# Reading a minibinder's interface with SET, side chain by side chain

An isoleucine sits in a loop of the nuclear protein SET, and side chains from both helices of a 63-residue minibinder gather around it. Charged and polar groups surround this greasy spot, so the binder has several kinds of chemistry to match. The structures and binding effects described here are all computed predictions, and none has been measured.

Target sequence: MNQSFVIKKSKIAGSGVFANKEIEKGQTICFLNGELCSLGEILKRVNEGKEEPSDPLGVDDEEYLDLDEVSRTFNHSCDPNSFIRGKNELVAIRDINKGEEITYDYSTTMNDNKEKIENAGRELWTCTCRCGSRNCRGIIDQFKTLPENIRQYYISNKFIPDFMLRKFT

Starting binder: NLSKEEREAENKKLRKEIRKEFDDFVTDFNEIASQSSGEEKEKLLKIYFARKKEKNARLAALR

That isoleucine is SET's Ile139, and every residue below with a number above 100 also belongs to the target. The binder initially meets it with Phe29 from helix 1 and Leu45, Tyr48 and Phe49 from helix 2. Further along, binder residues Arg19 and Lys55 form salt bridges with SET's Glu118, while Asp23 pairs with Lys114 and Lys144. Each variant is built on the best design so far and compared with it.

## 1. Phe49Tyr

Phe49Tyr is predicted to bind more tightly than the starting design. On helix 2, the ring still rests against SET's Ile139, but tyrosine adds a hydroxyl, and the residue now hydrogen-bonds to both the side chain and backbone of Thr128. Gaining polar partners while keeping the packing probably explains the improvement. Tyr49 is carried forward.

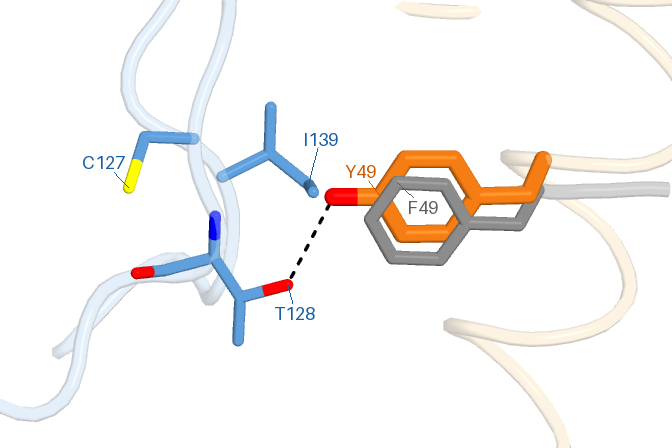
Phe49Tyr beside SET's Cys127, Thr128 and Ile139, with the old side chain gray, the new one orange and target residues blue. In every panel, a dashed line is a polar contact in that particular model; the text goes by what most predictions agree on, which may be fewer bonds.

## 2. Glu42Asp

When Glu42Asp is introduced, predicted binding stays about the same. This helix 2 glutamate only grazes SET's Arg130, and the shorter aspartate makes no lasting contact, so there seems to be little to lose. The binder's Ser34 also slips off Arg137 without apparent cost. Glu42 stays.

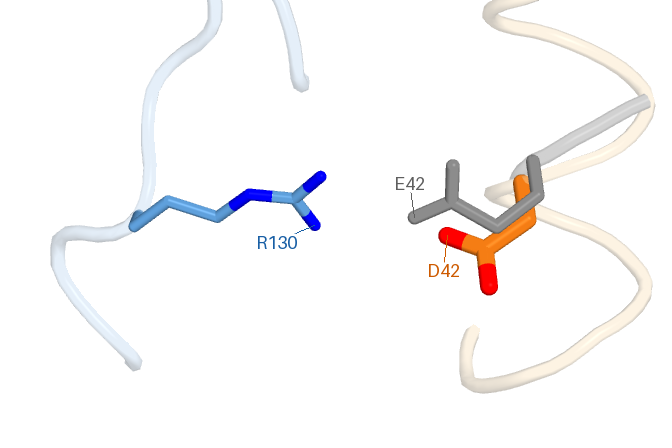
Glu42Asp near the target's Arg130.

## 3. Val26Arg/Thr27Gln/Asn30Leu/Arg63Gln

In the calculations, Val26Arg/Thr27Gln/Asn30Leu/Arg63Gln is predicted to weaken binding greatly. Beforehand, helix 1 lays Val26 against SET's Asp141 and Thr145, Thr27 against Thr145, and Asn30 against Arg137 and Pro147. Asn30 and the terminal Arg63 also hydrogen-bond to target backbone.

The variant cannot be placed reliably on SET. Crowding around Thr145 and the loss of the Asn30 amide are plausible causes, but no single replacement can be blamed. None is kept.

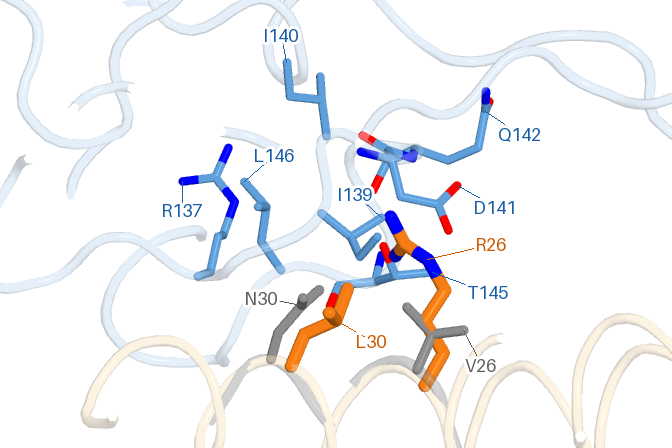
Asn30Leu and Val26Arg, overlaid on the earlier pose, near SET's Arg137, Ile139, Asp141 and Thr145.

## 4. Ser34Asn

Set against the best design so far, Ser34Asn gives much weaker predicted binding. The small serine on helix 1 lies against SET's Arg137, whereas asparagine yields no trustworthy model of the complex. Its larger polar group may fit poorly beside this loop, though there are no new contacts to check. Serine remains.

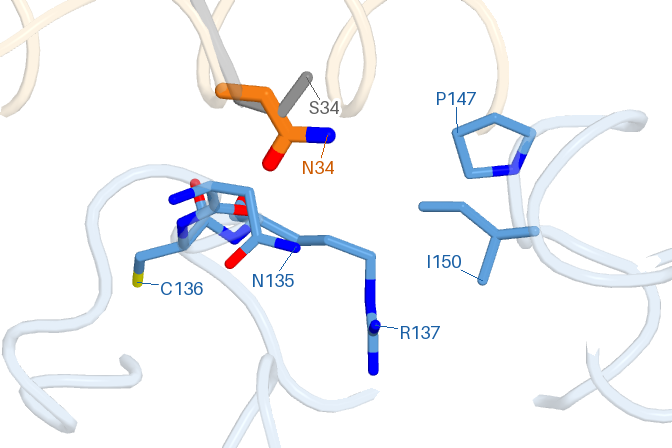
Ser34Asn beside SET's Asn135, Cys136 and Arg137.

## 5. Leu59Val

With Leu59Val, the binder is expected to hold SET much as before. Either side chain, late in helix 2, only brushes the target's Glu118, which suggests a peripheral position. Elsewhere, the binder's Thr27 gains a hydrogen bond to the Thr145 backbone and Glu31 meets Pro147, while Ser34 leaves Arg137. The best design so far is unchanged.

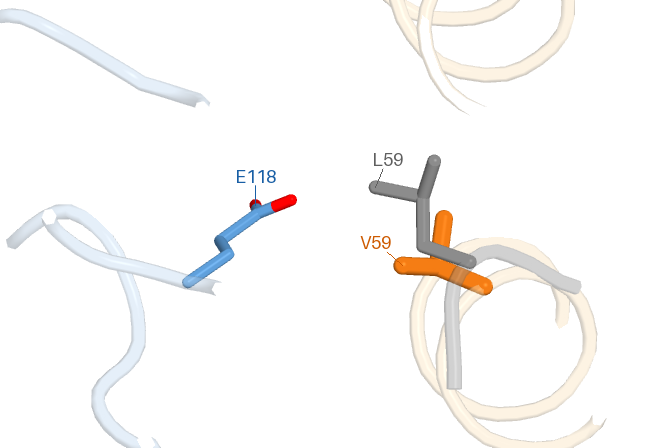
Leu59Val next to the target's Glu118.

## 6. Ser34Val

Ser34Val comes out looser than the best design so far in the prediction. Valine keeps serine's contact with SET's Arg137 and adds Asn135, and the binder's Glu31 settles against Pro147. These contacts do not explain the loss, and they show that touching more of the target need not help. The replacement is dropped.

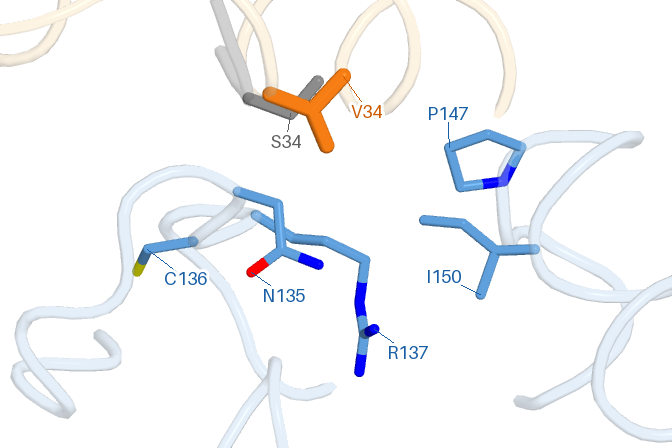
Ser34Val with SET's Asn135, Arg137 and Pro147.

## 7. Arg15Val/Glu31Leu/Glu42Arg/Leu45Arg

When Arg15Val/Glu31Leu/Glu42Arg/Leu45Arg is introduced, the modelled complex is far weaker, with no dependable binding arrangement. The binder's Arg15, Glu31 and Glu42 have at most glancing contacts beforehand, but Leu45 on helix 2 nestles against SET's Gly138 and Ile139.

Arginine at 45 would put a charge on that nonpolar patch, and arginine at 42 would face the similarly charged Arg130. Either could hurt, though neither is tested alone. The set is discarded.

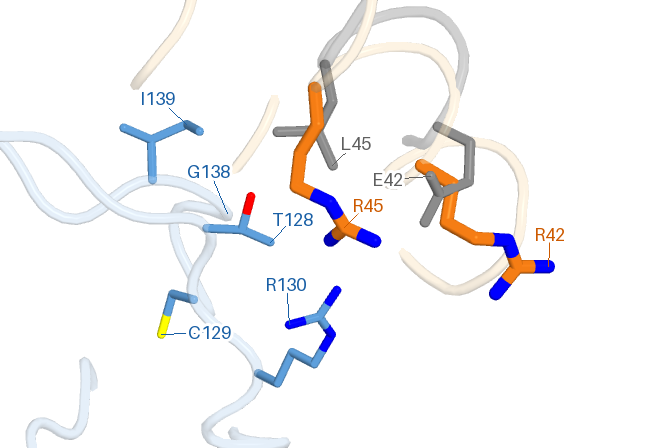
Leu45Arg and Glu42Arg near SET's Thr128, Arg130, Gly138 and Ile139.

## 8. Val26Gln

The calculations predict that Val26Gln sharply weakens binding. Valine presents a compact surface from helix 1 to SET's Asp141 and Thr145, and with glutamine the binder finds no convincing position. The longer, more flexible side chain may be too much for the space. Val26 stays.

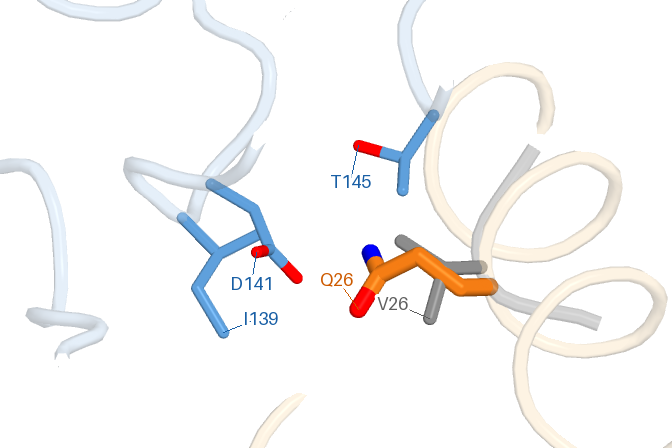
Val26Gln facing the target's Ile139, Asp141 and Thr145.

## 9. Tyr48Asn

Compared with the best design so far, Tyr48Asn is computed to bind far more weakly. This helix 2 tyrosine does two jobs, covering SET's Ile139 and hydrogen-bonding to Thr126. Asparagine has no ring and is probably too short for either, although the variant's placement is too uncertain to confirm it. Tyr48 is retained.

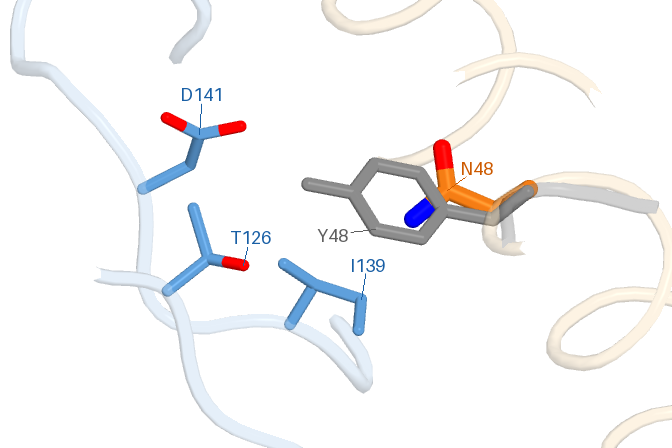
Tyr48Asn, overlaid on the earlier pose, with SET's Thr126, Ile139 and Asp141.

## 10. Leu45Phe

With Leu45Phe, the binder is expected to grip SET less firmly. Phenylalanine keeps leucine's contacts with the target's Gly138 and Ile139 and also reaches Thr128, but other contacts shift. The binder's Tyr49 now leans on Thr128, losing its hydrogen bond to that side chain and its contact with Ile139. Asn30 trades its bond to the Thr145 backbone for one to the Ile139 backbone.

The bulkier ring seems to disturb more than it adds, and Leu45 stays.

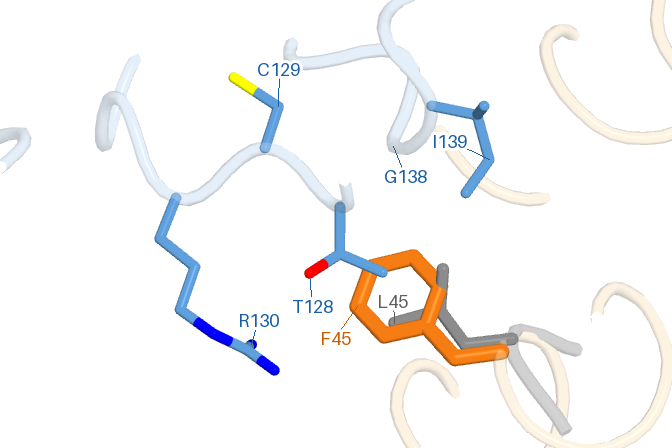
Leu45Phe beside SET's Thr128, Gly138 and Ile139.

## 11. Arg19Tyr/Val26Tyr/Thr27Lys/Asn30Ile

Arg19Tyr/Val26Tyr/Thr27Lys/Asn30Ile is predicted to bind much more loosely than the best design so far, and no credible complex emerges. Helix 1 gives up the Arg19 charge that pairs with SET's Glu118, along with the Asn30 amide that bonds to the Thr145 backbone. It also takes on larger side chains beside Thr145. Any of these could contribute, and all are left behind.

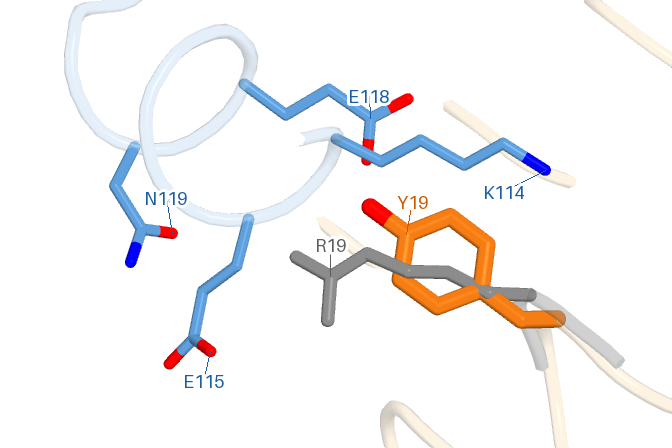
Arg19Tyr, overlaid on the earlier pose, near SET's Lys114, Glu115, Glu118 and Asn119.

## 12. Asn30Gln

When Asn30Gln is introduced, the predicted complex is far tighter. Glutamine carries the same amide as asparagine on a chain one carbon longer. It preserves the packing against SET's Arg137 and Pro147 and the hydrogen bond to the Thr145 backbone. It then adds hydrogen bonds to the side chains of Arg137 and Thr145, plus contact with Ile139.

Nearby, the binder's Thr27 bonds to the Thr145 backbone and Glu31 meets Pro147, although Leu45 and Tyr49 lose touch with Ile139. The extra reach probably lets the amide find partners that asparagine falls short of. Gln30 is carried forward with Tyr49.

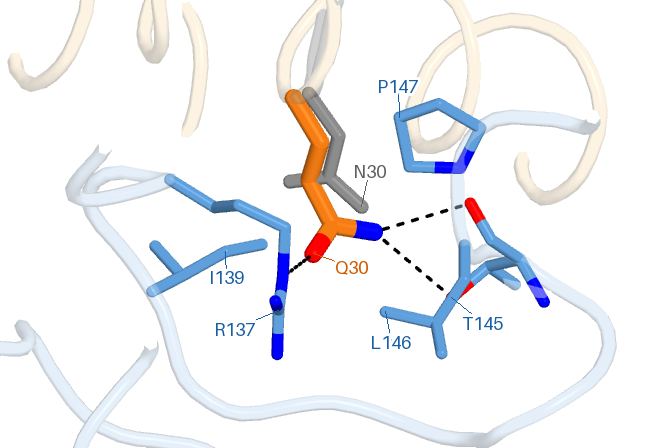
Asn30Gln among SET's Arg137, Ile139, Thr145 and Pro147.

## 13. Lys52His

By computation, Lys52His weakens binding severely. From helix 2, lysine forms a salt bridge with SET's Glu123 and a hydrogen bond with Thr126. Histidine is shorter and mostly uncharged at neutral pH, so it probably cannot stand in, though no reliable structure is available to show this. Lys52 stays.

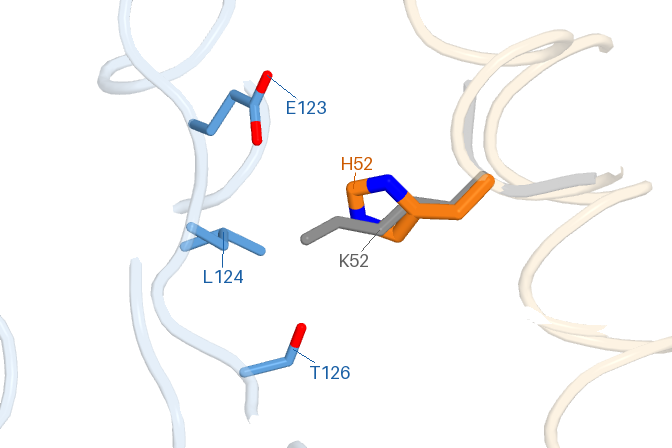
Lys52His, overlaid on the earlier pose, with SET's Glu123, Leu124 and Thr126.

## 14. Val26Thr/Asp28Glu/Gln30Tyr/Ile32Lys

Against the best design so far, Val26Thr/Asp28Glu/Gln30Tyr/Ile32Lys has weaker predicted binding. Threonine, similar in shape to valine, keeps the contacts with SET's Asp141 and Thr145, while binder positions 28 and 32 stay clear of the target.

Tyr30 packs broadly and bonds to the backbone of SET's Ile139 and Asp141, but lacks glutamine's hydrogen bonds to Arg137 and Thr145. The binder's Arg19 also loses its bond to Asn119, and Lys52 its salt bridge to Glu123. These polar losses may outweigh the added packing, though the replacements cannot be judged separately. None is kept.

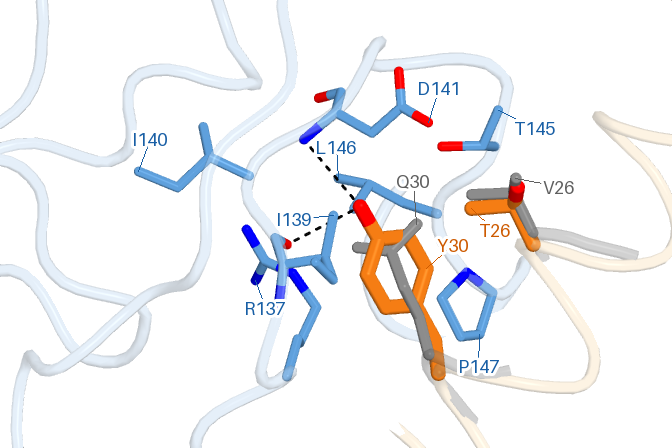
Gln30Tyr and Val26Thr beside SET's Arg137, Ile139, Asp141 and Thr145.

## 15. Arg15Glu/Arg19Thr/Ser34Thr/Lys52Leu

With Arg15Glu/Arg19Thr/Ser34Thr/Lys52Leu, the binder is expected to hold SET far less well, and its position becomes uncertain. Threonine and leucine cannot reproduce the salt bridges from Arg19 to the target's Glu118 and from Lys52 to Glu123, and Glu15 adds negative charge near the same acidic stretch. Poorer charge matching is a reasonable guess, but Thr34, replacing the serine beside Arg137, may matter too. The set is dropped.

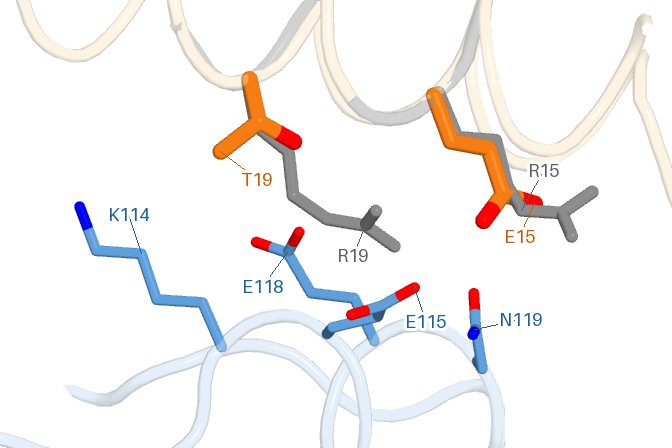
Arg19Thr and Arg15Glu, overlaid on the earlier pose, near SET's Glu115, Glu118 and Asn119.

## 16. Lys12Glu/Asp23Ser/Gln30Ile/Arg63Asn

Lys12Glu/Asp23Ser/Gln30Ile/Arg63Asn registers as far looser in the prediction, with the binder sitting differently on SET. Asp23's salt bridges to the target's Lys114 and Lys144 give way to a serine hydrogen bond with Glu118. Ile30 touches Ile139 and Thr145 but cannot make glutamine's hydrogen bonds. Asn63 lacks arginine's bond to the Glu118 backbone, and Glu12 finds no steady partner. Losing several polar anchors together probably lets the binder shift, and the variant is set aside.

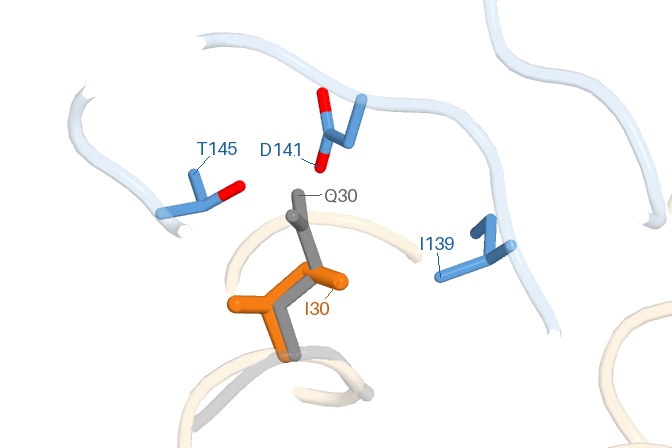
Gln30Ile with SET's Ile139, Asp141 and Thr145, the old binder overlaid on the new pose.

## 17. Glu10Leu/Lys20Asp/Ser34Ile/Leu59Val

When Glu10Leu/Lys20Asp/Ser34Ile/Leu59Val is introduced, the modelled complex is tighter. Position 10 remains out of contact, Asp20 comes just within reach of SET's oppositely charged Lys144, and Ile34 lies against Asn135 as well as Arg137. Val59 eases away from Glu118.

The target's Glu115 gains a salt bridge with the binder's Arg15 and contact with Lys12, though the like-charged Glu8 also draws close. Arg19 loses its bond to Asn119, and Lys52 its salt bridge to Glu123.

Ile34 is tempting to credit, but valine reaches the same residues in variant 6 and fares worse than serine. Leu59Val alone makes no clear difference in variant 5. The gain can only be assigned to the group, and all four are carried forward.

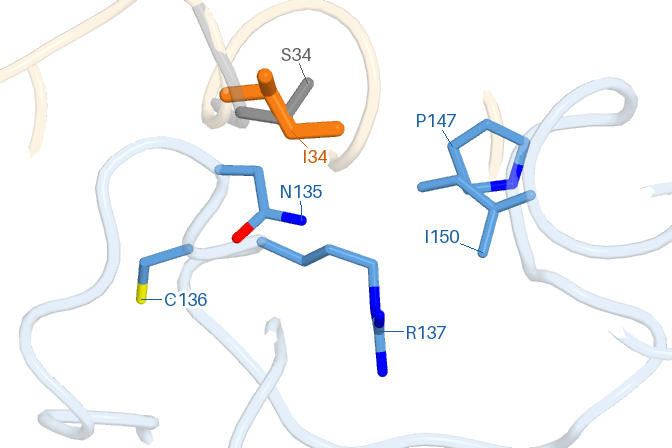
Ser34Ile beside SET's Asn135, Cys136 and Arg137.

## 18. Arg63Thr

In the calculations, Arg63Thr is predicted to leave binding essentially unchanged. The binder's last residue gives up hydrogen bonds to SET's Asn119 and the Glu118 backbone, and threonine merely skims Asn119. Bonds from a flexible chain end may be worth less than they appear. Arg63 stays.

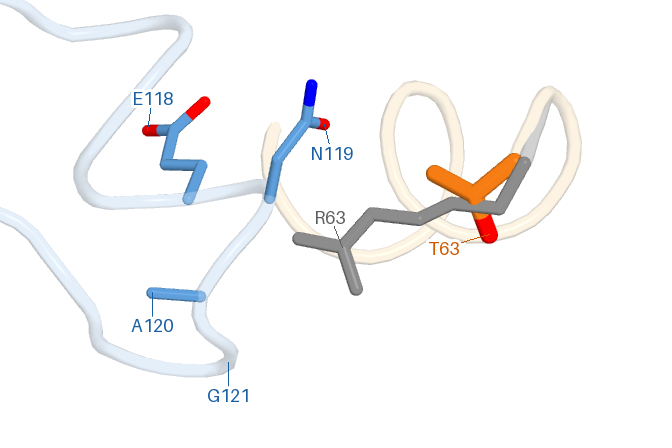
Arg63Thr near the target's Glu118 and Asn119.

## What SET wants from a binder

The best design overall is variant 17, predicted to bind far more tightly than the start. It carries Glu10Leu/Lys20Asp/Asn30Gln/Ser34Ile/Phe49Tyr/Leu59Val.

Final binder: NLSKEEREALNKKLRKEIRDEFDDFVTDFQEIAIQSSGEEKEKLLKIYYARKKEKNARVAALR

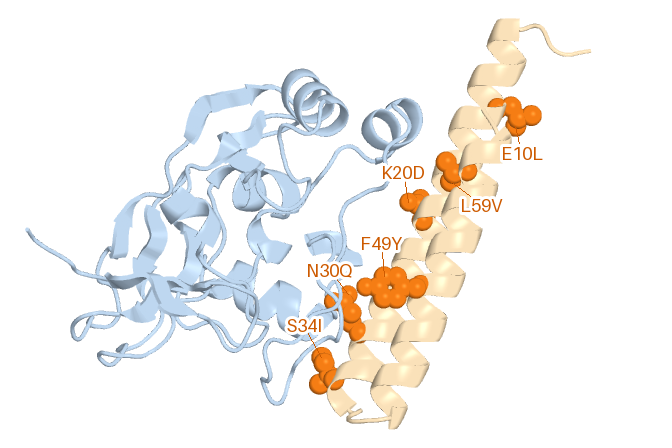
The final complex, with SET pale blue, the binder pale orange and side chains that differ from the start as orange spheres.

The predictions favor a binder that covers SET's Ile139 and hydrogen-bonds to the residues around it. The clearest preferences are glutamine at binder position 30, reaching Arg137 and Thr145, and tyrosine at 49, reaching Thr128. Supporting them are a compact valine at 26, a leucine at 45, a tyrosine at 48 that offers both ring and hydroxyl, and a long lysine at 52. The predictions also favor keeping Arg19 opposite the target's Glu115 and Glu118, and Asp23 opposite Lys114 and Lys144, although that evidence comes from grouped replacements.

They disfavor glutamine at 26, phenylalanine at 45, asparagine at 48 and histidine at 52, and every group that puts a hydrophobic or aromatic residue at 30 loses ground. Position 34 calls for caution: asparagine and valine each lower predicted affinity, while isoleucine appears only within an improved combination. Positions 42, 59 and 63 tolerate the shorter side chains tried there alone, so the predictions leave more freedom at these edges than in the close fit around SET's Ile139 and Thr145.